The starting design is an 89-residue helical minibinder that sets its third and fourth helices against a DUF6970 domain-containing protein from Bacteroidota.

Target: MAALPKCIKNKIDSFKLKEAHERPQKVTEFTYNGKKVYYITMPCCDFYNEVYDENCNYLGAPDGGFTGKGDGKLPDFAKLATNEKVVWQPSK

Starting binder: MEEVLRLIEELAERYISAKGISEEDLERISREVSLEELKELREELEPRAIRMMESGDVDAEGRKLIEVVRFLKRIIWIIAERRRREAAQ

The two are predicted to dock like this:
Amino acid sequence: MAALPKCIKNKIDSFKLKEAHERPQKVTEFTYNGKKVYYITMPCCDFYNEVYDENCNYLGAPDGGFTGKGDGKLPDFAKLATNEKVVWQPSK
Amino acid sequence: MEEVLRLIEELAERYISAKGISEEDLERISREVSLEELKELREELEPRAIRMMESGDVDAEGRKLIEVVRFLKRIIWIIAERRRREAAQ
């Protein structure tokens, strides 16, 4: 596994500060449009599962949210994202 | 059923205004409503809440319904998670 971008590592370090139901459950790296991107799995509810690039620019949420359909900015993510690799999960 | 809805509507309003749910409110819900009743209420209300969210033309009653369902989703998760932790102890 390649080292995580600093900004992604910083986001991960802040997860523990959130309430349990708001605390990300997993960060998964994919290849999307030829670049590495980072998908953040939320535990439940109405939270978007957000995707960020290597510079922590927000790309969109392919799913999650109140309806489960994401924010509409990445409609092709499920089809085009490849090379799924879990890069972070909380310790049990 | 109707009493459960009234309680949840009351607590959802507090959740929104306080931007969080107090331990007192969670304990009250857990005492007065089963997790199964909460899930049934969410399943009853959620389809309409989703339709209203997707319509884009939402009045005050629709916004209230959406917020009630949002609250239900969150408290169901919190209560279920607490049960899992208690069972593991």

The site is mostly loops. Binder residues Ala49, Ile50, Met53, Ile66, Val69 and Arg70 surround the target's Phe66, while the later part of helix 4 covers the target's His21 and its Pro43 to Phe47 stretch. Salt bridges reach the target's Asp46 and Lys69. All structures and binding outcomes here are computed rather than measured. Mutations are always in the binder, and each design is built on and compared with the best design so far.

## Design 1: Ile50→Leu

Ile50, on helix 3, rests against the target's Phe66 and Thr67. Swapping it for leucine is expected to reduce affinity, and no reliable binding pose emerges. The two side chains are equal in size and similarly hydrophobic, so the position of the branch probably matters here.

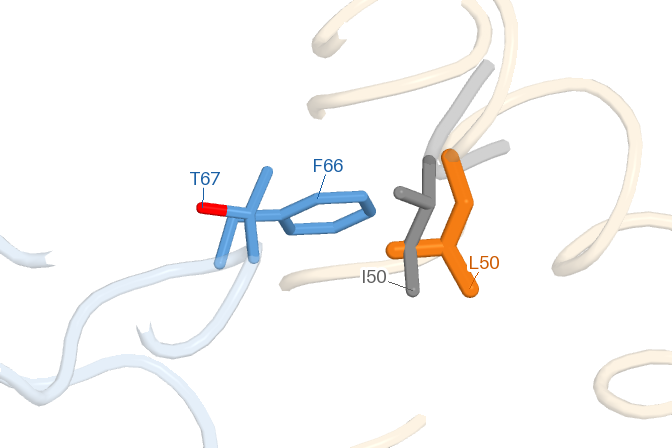
Ile50→Leu beside target Phe66 and Thr67, with the old side chain gray, the new one orange and the target's residues blue. Each close-up shows one of several predicted models, with close polar atoms joined by dashes; the text goes by what most predictions agree on, which may be fewer bonds.

## Design 2: Arg74→Tyr + Trp77→Tyr

On helix 4, Arg74 touches the target's His21, Cys45 and Phe47 and forms a salt bridge with Asp46. Trp77 covers the target's Ala20, His21, Pro43 and Cys44. Together, these mutations are predicted to reduce affinity.

The tyrosines give up Ala20, Asp46 and Phe47, and binder Ile78 leaves His21, although binder Lys73 now pairs with Asp46. Thinner coverage of this patch may be the cost, but neither mutation can be singled out.

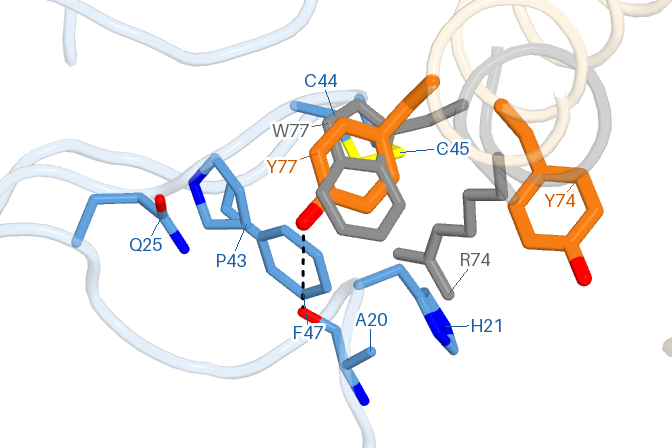
Arg74→Tyr + Trp77→Tyr near target Ala20, His21, Pro43, Cys44, Cys45 and Phe47.

## Design 3: Ile50→Ala + Arg74→Ala

This trims both Ile50, which meets the target's Phe66 and Thr67, and Arg74, a partner of the target's Asp46. A large reduction in affinity is expected, and the binder cannot be placed with confidence. Methyl groups likely leave gaps in both parts of the interface.

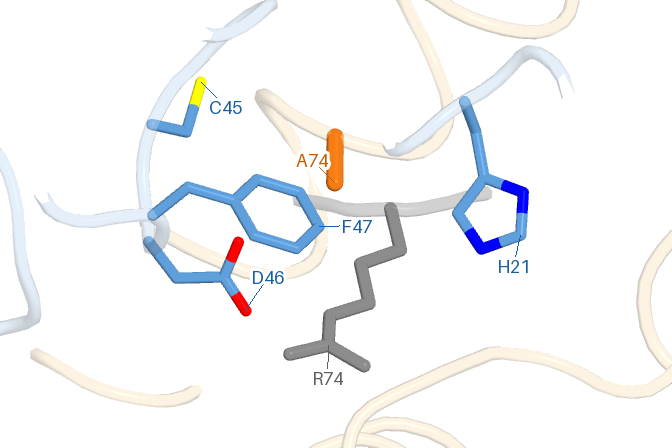
Arg74→Ala with target His21, Cys45, Asp46 and Phe47.

## Design 4: Trp77→Leu

Trp77 spreads its indole ring over the target's Ala20, His21, Pro43 and Cys44. Leucine here is expected to reduce affinity sharply. There is no dependable pose to inspect, but a smaller, branched side chain probably cannot replace a flat aromatic face against histidine and proline rings.

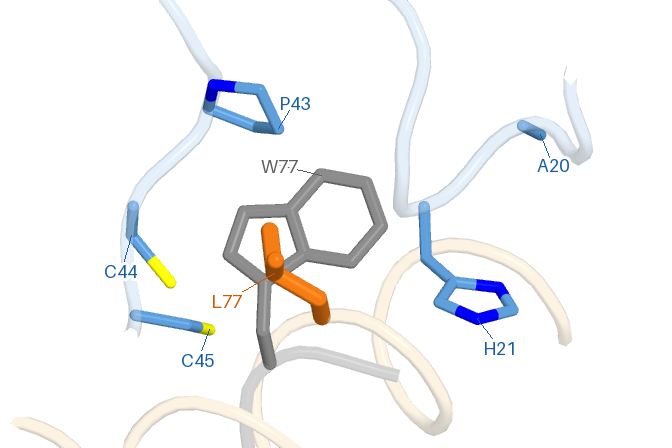
Trp77→Leu among target Ala20, His21, Pro43, Cys44 and Cys45.

## Design 5: Ser22→Arg + Met53→Tyr

Ser22 lies in a loop with no lasting target contact, while Met53, on helix 3, leans on the target's Phe66 and Thr67. The pair is expected to enhance affinity, and both mutations carry forward.

Tyr53 meets the same partners, and Arg22 finds no stable one. An aromatic ring may fit against Phe66 better than flexible methionine does, though a contribution from Arg22 cannot be excluded.

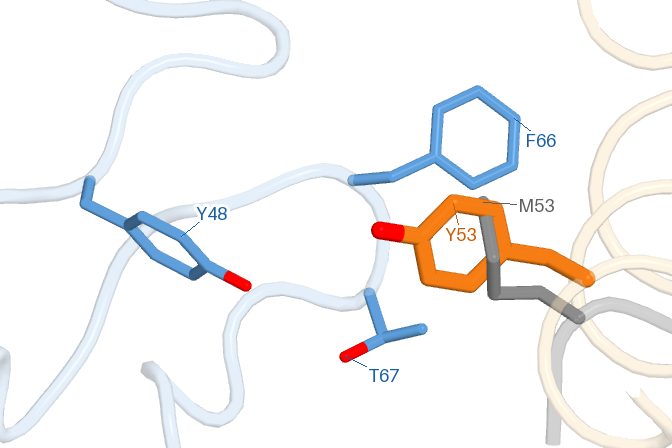
Met53→Tyr next to target Tyr48, Phe66 and Thr67.

## Design 6: Arg70→Pro

Arg70, on helix 4, lies along the target's Phe66 and forms a salt bridge with Asp46. Proline leaves predicted affinity about the same and is not kept.

Pro70 still touches both residues, without the charge pairing. Binder Val69 loses Phe66, Trp77 loses a hydrogen bond to the target's Pro43 backbone, and Lys73 shifts its hydrogen bond from the target backbone at Phe66 to that at Cys45. The interface seems able to adjust and do without this salt bridge.

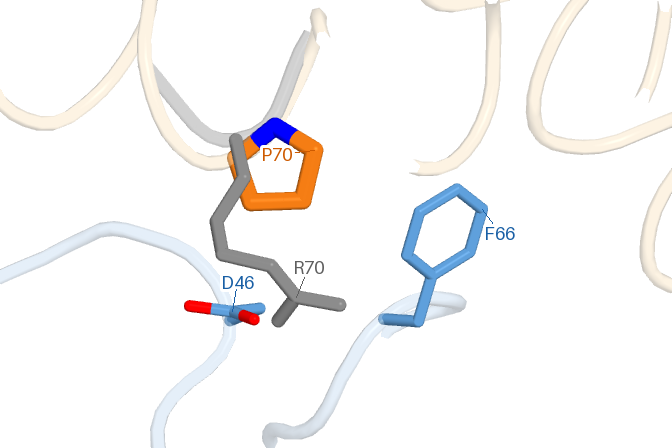
Arg70→Pro facing target Asp46 and Phe66.

## Design 7: Glu46→Lys + Trp77→Leu

Glu46, on helix 3, has no regular target partner. Trp77 covers the patch around the target's His21 and hydrogen-bonds to its Pro43 backbone. This combination is expected to reduce affinity greatly, and it yields no trustworthy pose. Leucine at 77 was already costly alone, so the missing ring is the likely cause, and reversing the charge at 46 does not rescue it.

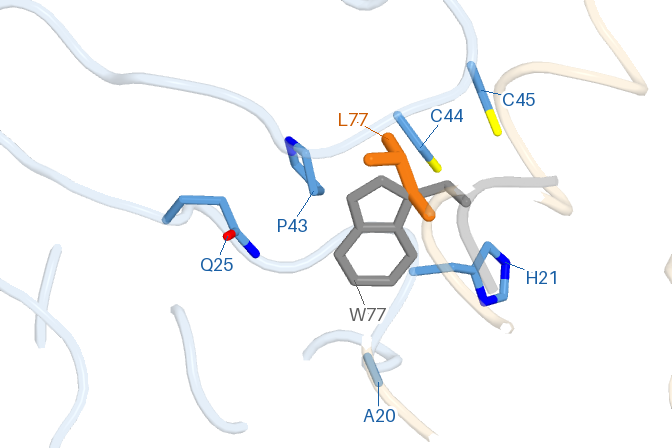
Trp77→Leu near target Ala20, His21, Gln25, Pro43 and Cys44.

## Design 8: Glu46→Pro

Here Glu46, which makes no consistent contact with the target, changes alone. The prediction is a steep reduction in affinity, with the binder's placement uncertain. Lost contacts do not explain it. Proline lacks a backbone amide hydrogen and may distort helix 3 just ahead of the residues that cradle the target's Phe66, even though position 70 tolerates it.

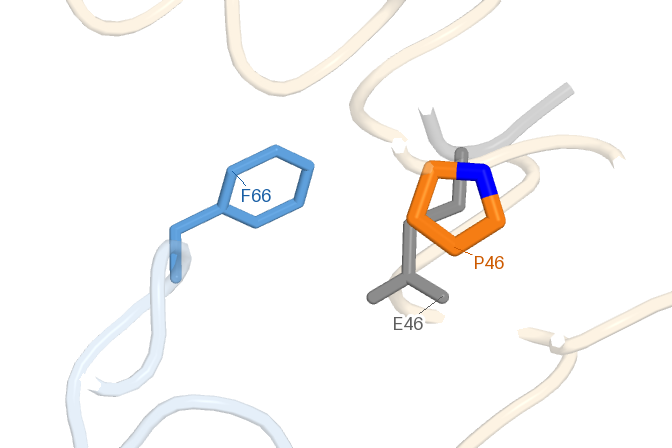
Glu46→Pro shown with target Phe66.

## Design 9: Tyr15→Trp

Tyr15 sits on helix 1 and does not steadily touch the target. Tryptophan is expected to enhance affinity, making this the best design so far. Trp15 has no stable target partner either, so the contacts offer no explanation. Its larger ring might improve packing within the binder and so support the binding helices.

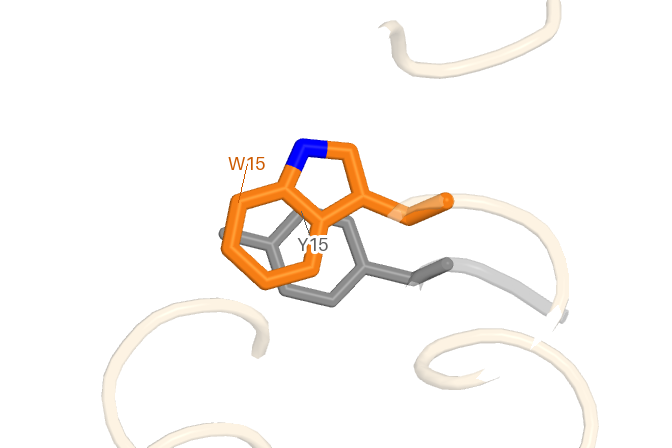
Tyr15→Trp, with no target residue near enough to draw.

## Design 10: Lys73→Phe + Ile78→His

On helix 4, Lys73 touches the target's Cys45 and hydrogen-bonds to its Phe66 backbone, while Ile78 meets its His21. Changing both is expected to reduce affinity substantially, and no convincing pose results. Phenylalanine cannot donate that hydrogen bond and may crowd the target loops, but the more polar histidine could also be responsible.

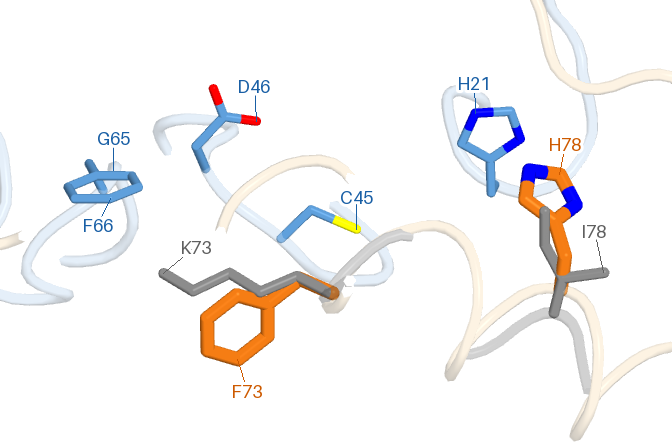
Lys73→Phe + Ile78→His laid onto the earlier design's pose, near target His21, Cys45, Asp46, Gly65 and Phe66.

## Design 11: Lys73→Arg + Trp77→Tyr

Lys73 reaches past the target's Cys45 to its Phe66 backbone, and Trp77 spans its Ala20, His21, Pro43 and Cys44. These mutations are predicted to enhance affinity, and both are kept.

Arg73 presses against Cys45 and Phe66 and hydrogen-bonds to the backbone of each. Tyr77 retains His21, Pro43 and Cys44 but loses Ala20 and the hydrogen bond to Pro43. Arginine's broad guanidinium group plausibly ties the target loops together while tyrosine preserves the aromatic face, though neither mutation is tested alone.

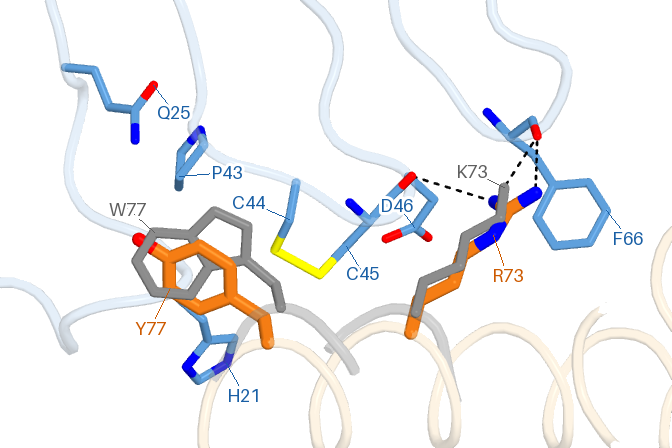
Lys73→Arg + Trp77→Tyr against target His21, Pro43, Cys44, Cys45 and Phe66.

## Design 12: Leu26→Val + Met52→Ile

Neither Leu26 on helix 2 nor Met52 on helix 3 has a persistent target contact. Affinity is expected to stay about level, so the mutations are dropped. The new residues also stay off the interface, and these hydrophobic swaps presumably leave the binding surface intact.

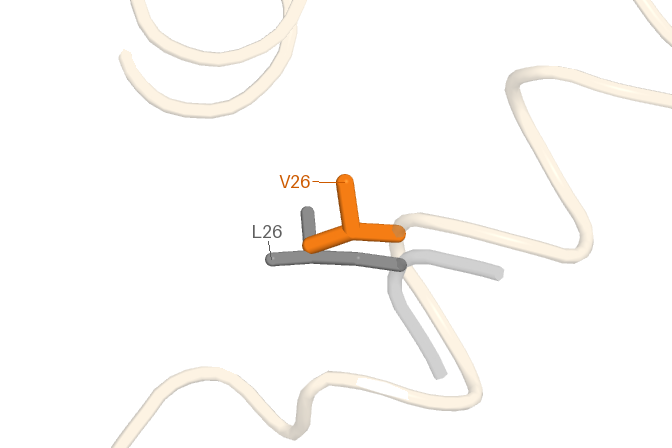
Leu26→Val, with no target residue within drawing range.

## Design 13: Glu54→Leu

Glu54, on helix 3, touches the target's Thr67 and forms a salt bridge with its Lys69. Little change in affinity is predicted with leucine, and glutamate stays. Leu54 keeps the Thr67 contact without the salt bridge, which suggests that this charge pair adds little, as is common when water competes for both partners.

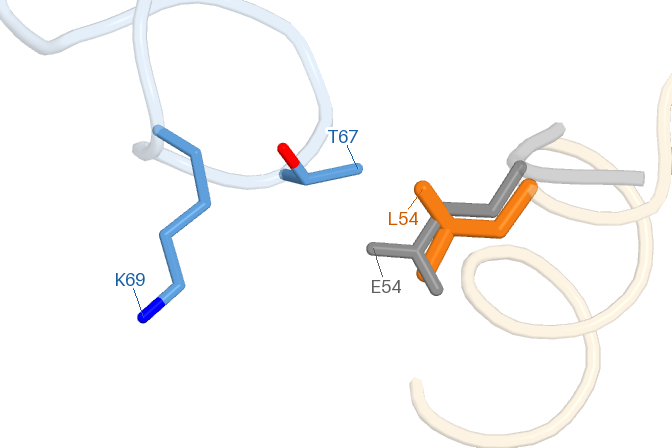
Glu54→Leu beside target Thr67 and Lys69.

## Design 14: Glu54→Tyr + Arg73→Tyr

Glu54 meets the target's Thr67 and Lys69, and Arg73 holds its backbone at Cys45 and Phe66. Tyrosine at both positions is expected to reduce affinity severely, leaving the pose unresolved. A rigid ring probably cannot reproduce arginine's hydrogen bonding, although the bulk at 54 may hurt too.

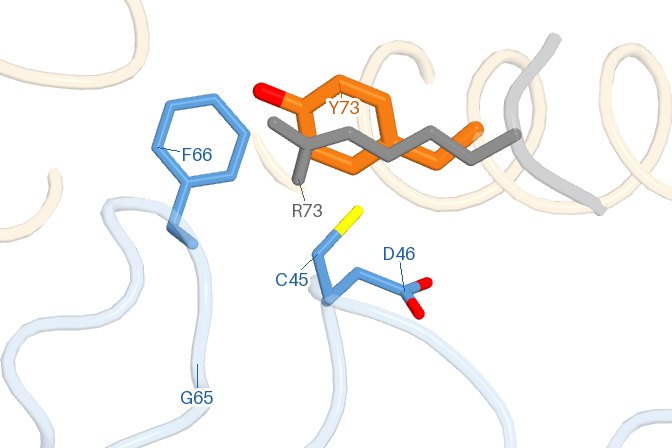
Arg73→Tyr with target Cys45, Asp46, Gly65 and Phe66.

## Design 15: Tyr53→Glu + Glu54→Gln

Tyr53 lies against the target's Phe66 and Thr67, while Glu54 touches Thr67 and pairs with Lys69. Reduced affinity is expected from this pair.

Both new side chains keep their packing partners, but the salt bridge disappears. Since losing it made little difference in design 13, the likelier cause is a charged carboxylate replacing a ring beside hydrophobic Phe66.

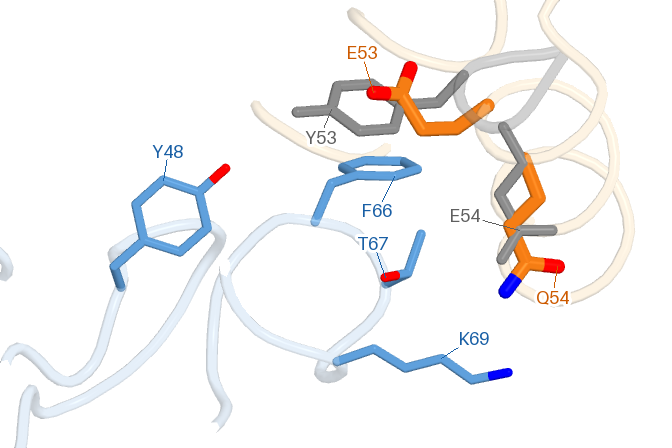
Tyr53→Glu + Glu54→Gln near target Tyr48, Phe66, Thr67 and Lys69.

## Design 16: Arg74→Leu + Tyr77→Phe

Arg74 contacts the target's His21 and Cys45 and pairs with Asp46, while Tyr77 covers its His21, Pro43 and Cys44. Predicted affinity is essentially unchanged, and neither mutation is adopted.

Leu74 keeps His21 and Cys45 without the salt bridge, and Phe77 adds Ala20. Binder Arg70 and Ile78 lose their packing against Asp46 and His21, respectively. Neither the charge at 74 nor the hydroxyl at 77 appears essential, though opposing effects could cancel.

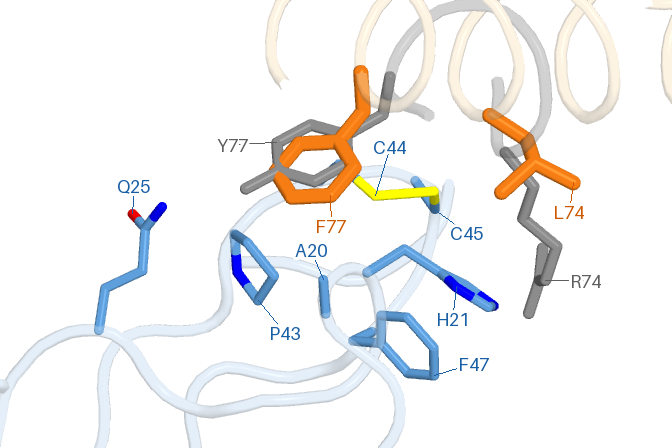
Arg74→Leu + Tyr77→Phe by target Ala20, His21, Pro43, Cys44 and Cys45.

## Design 17: Ala49→Met + Glu54→Phe

On helix 3, Ala49 sits against the target's Phe66, and Glu54 reaches its Thr67 and Lys69. Enlarging both is expected to reduce affinity by a wide margin, and no credible pose is found. Methionine may fill the space Phe66 needs. However, both designs with an aromatic residue at 54 fare badly, so that mutation is also suspect.

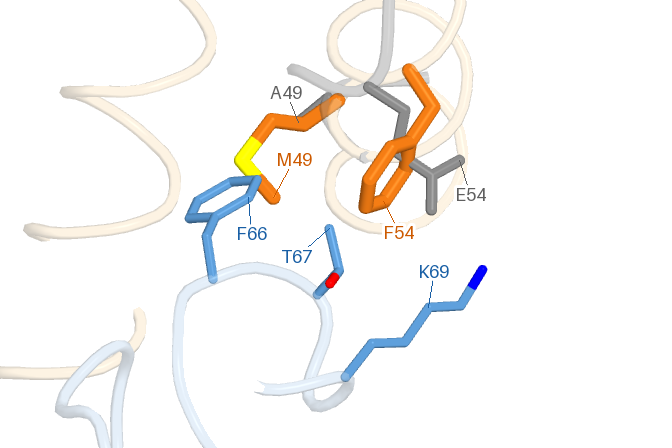
Ala49→Met + Glu54→Phe laid onto the earlier design's pose, with target Phe66, Thr67 and Lys69.

## The best design and what the target wants

Design 11 is the best overall. It carries Tyr15→Trp + Ser22→Arg + Met53→Tyr + Lys73→Arg + Trp77→Tyr, which together are expected to enhance affinity greatly over the start, and its interface is modelled with confidence.

Final binder: MEEVLRLIEELAERWISAKGIREEDLERISREVSLEELKELREELEPRAIRMYESGDVDAEGRKLIEVVRFLRRIIYIIAERRRREAAQ

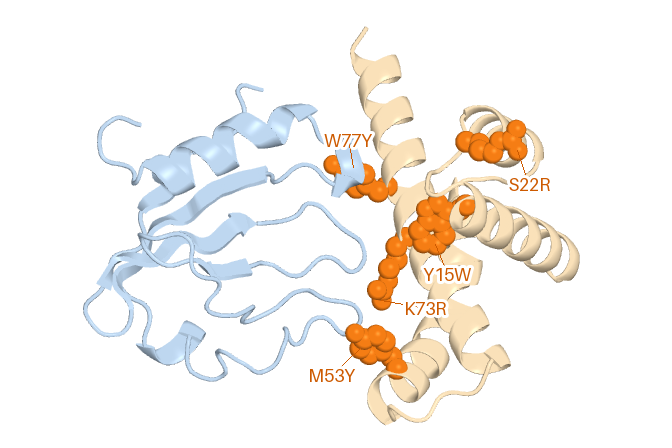
The final complex, with the target pale blue, the binder pale orange and the side chains that differ from the start as orange spheres.

The predictions favor a snug, largely hydrophobic cradle for the target's Phe66, built from binder positions 49, 50, 53, 66, 69 and 70. The preferred version has a small alanine at 49, isoleucine at 50 and tyrosine at 53. On helix 4, they favor a long hydrogen-bond donor at 73, with arginine reaching the target backbone at Cys45 and Phe66, alongside an aromatic ring at 77 over the target's His21, Pro43 and Cys44. Away from the interface, tryptophan is preferred at binder position 15.

The salt bridges from binder positions 54, 70 and 74 each look dispensable, although they are never all removed together. The clearest things to avoid are leucine at 50 or 77 and proline at 46. On the weaker evidence of paired mutations, the predictions also disfavor aromatic rings at 54 or 73, extra bulk at 49, a negative charge at 53, and cutting both 50 and 74 back to alanine.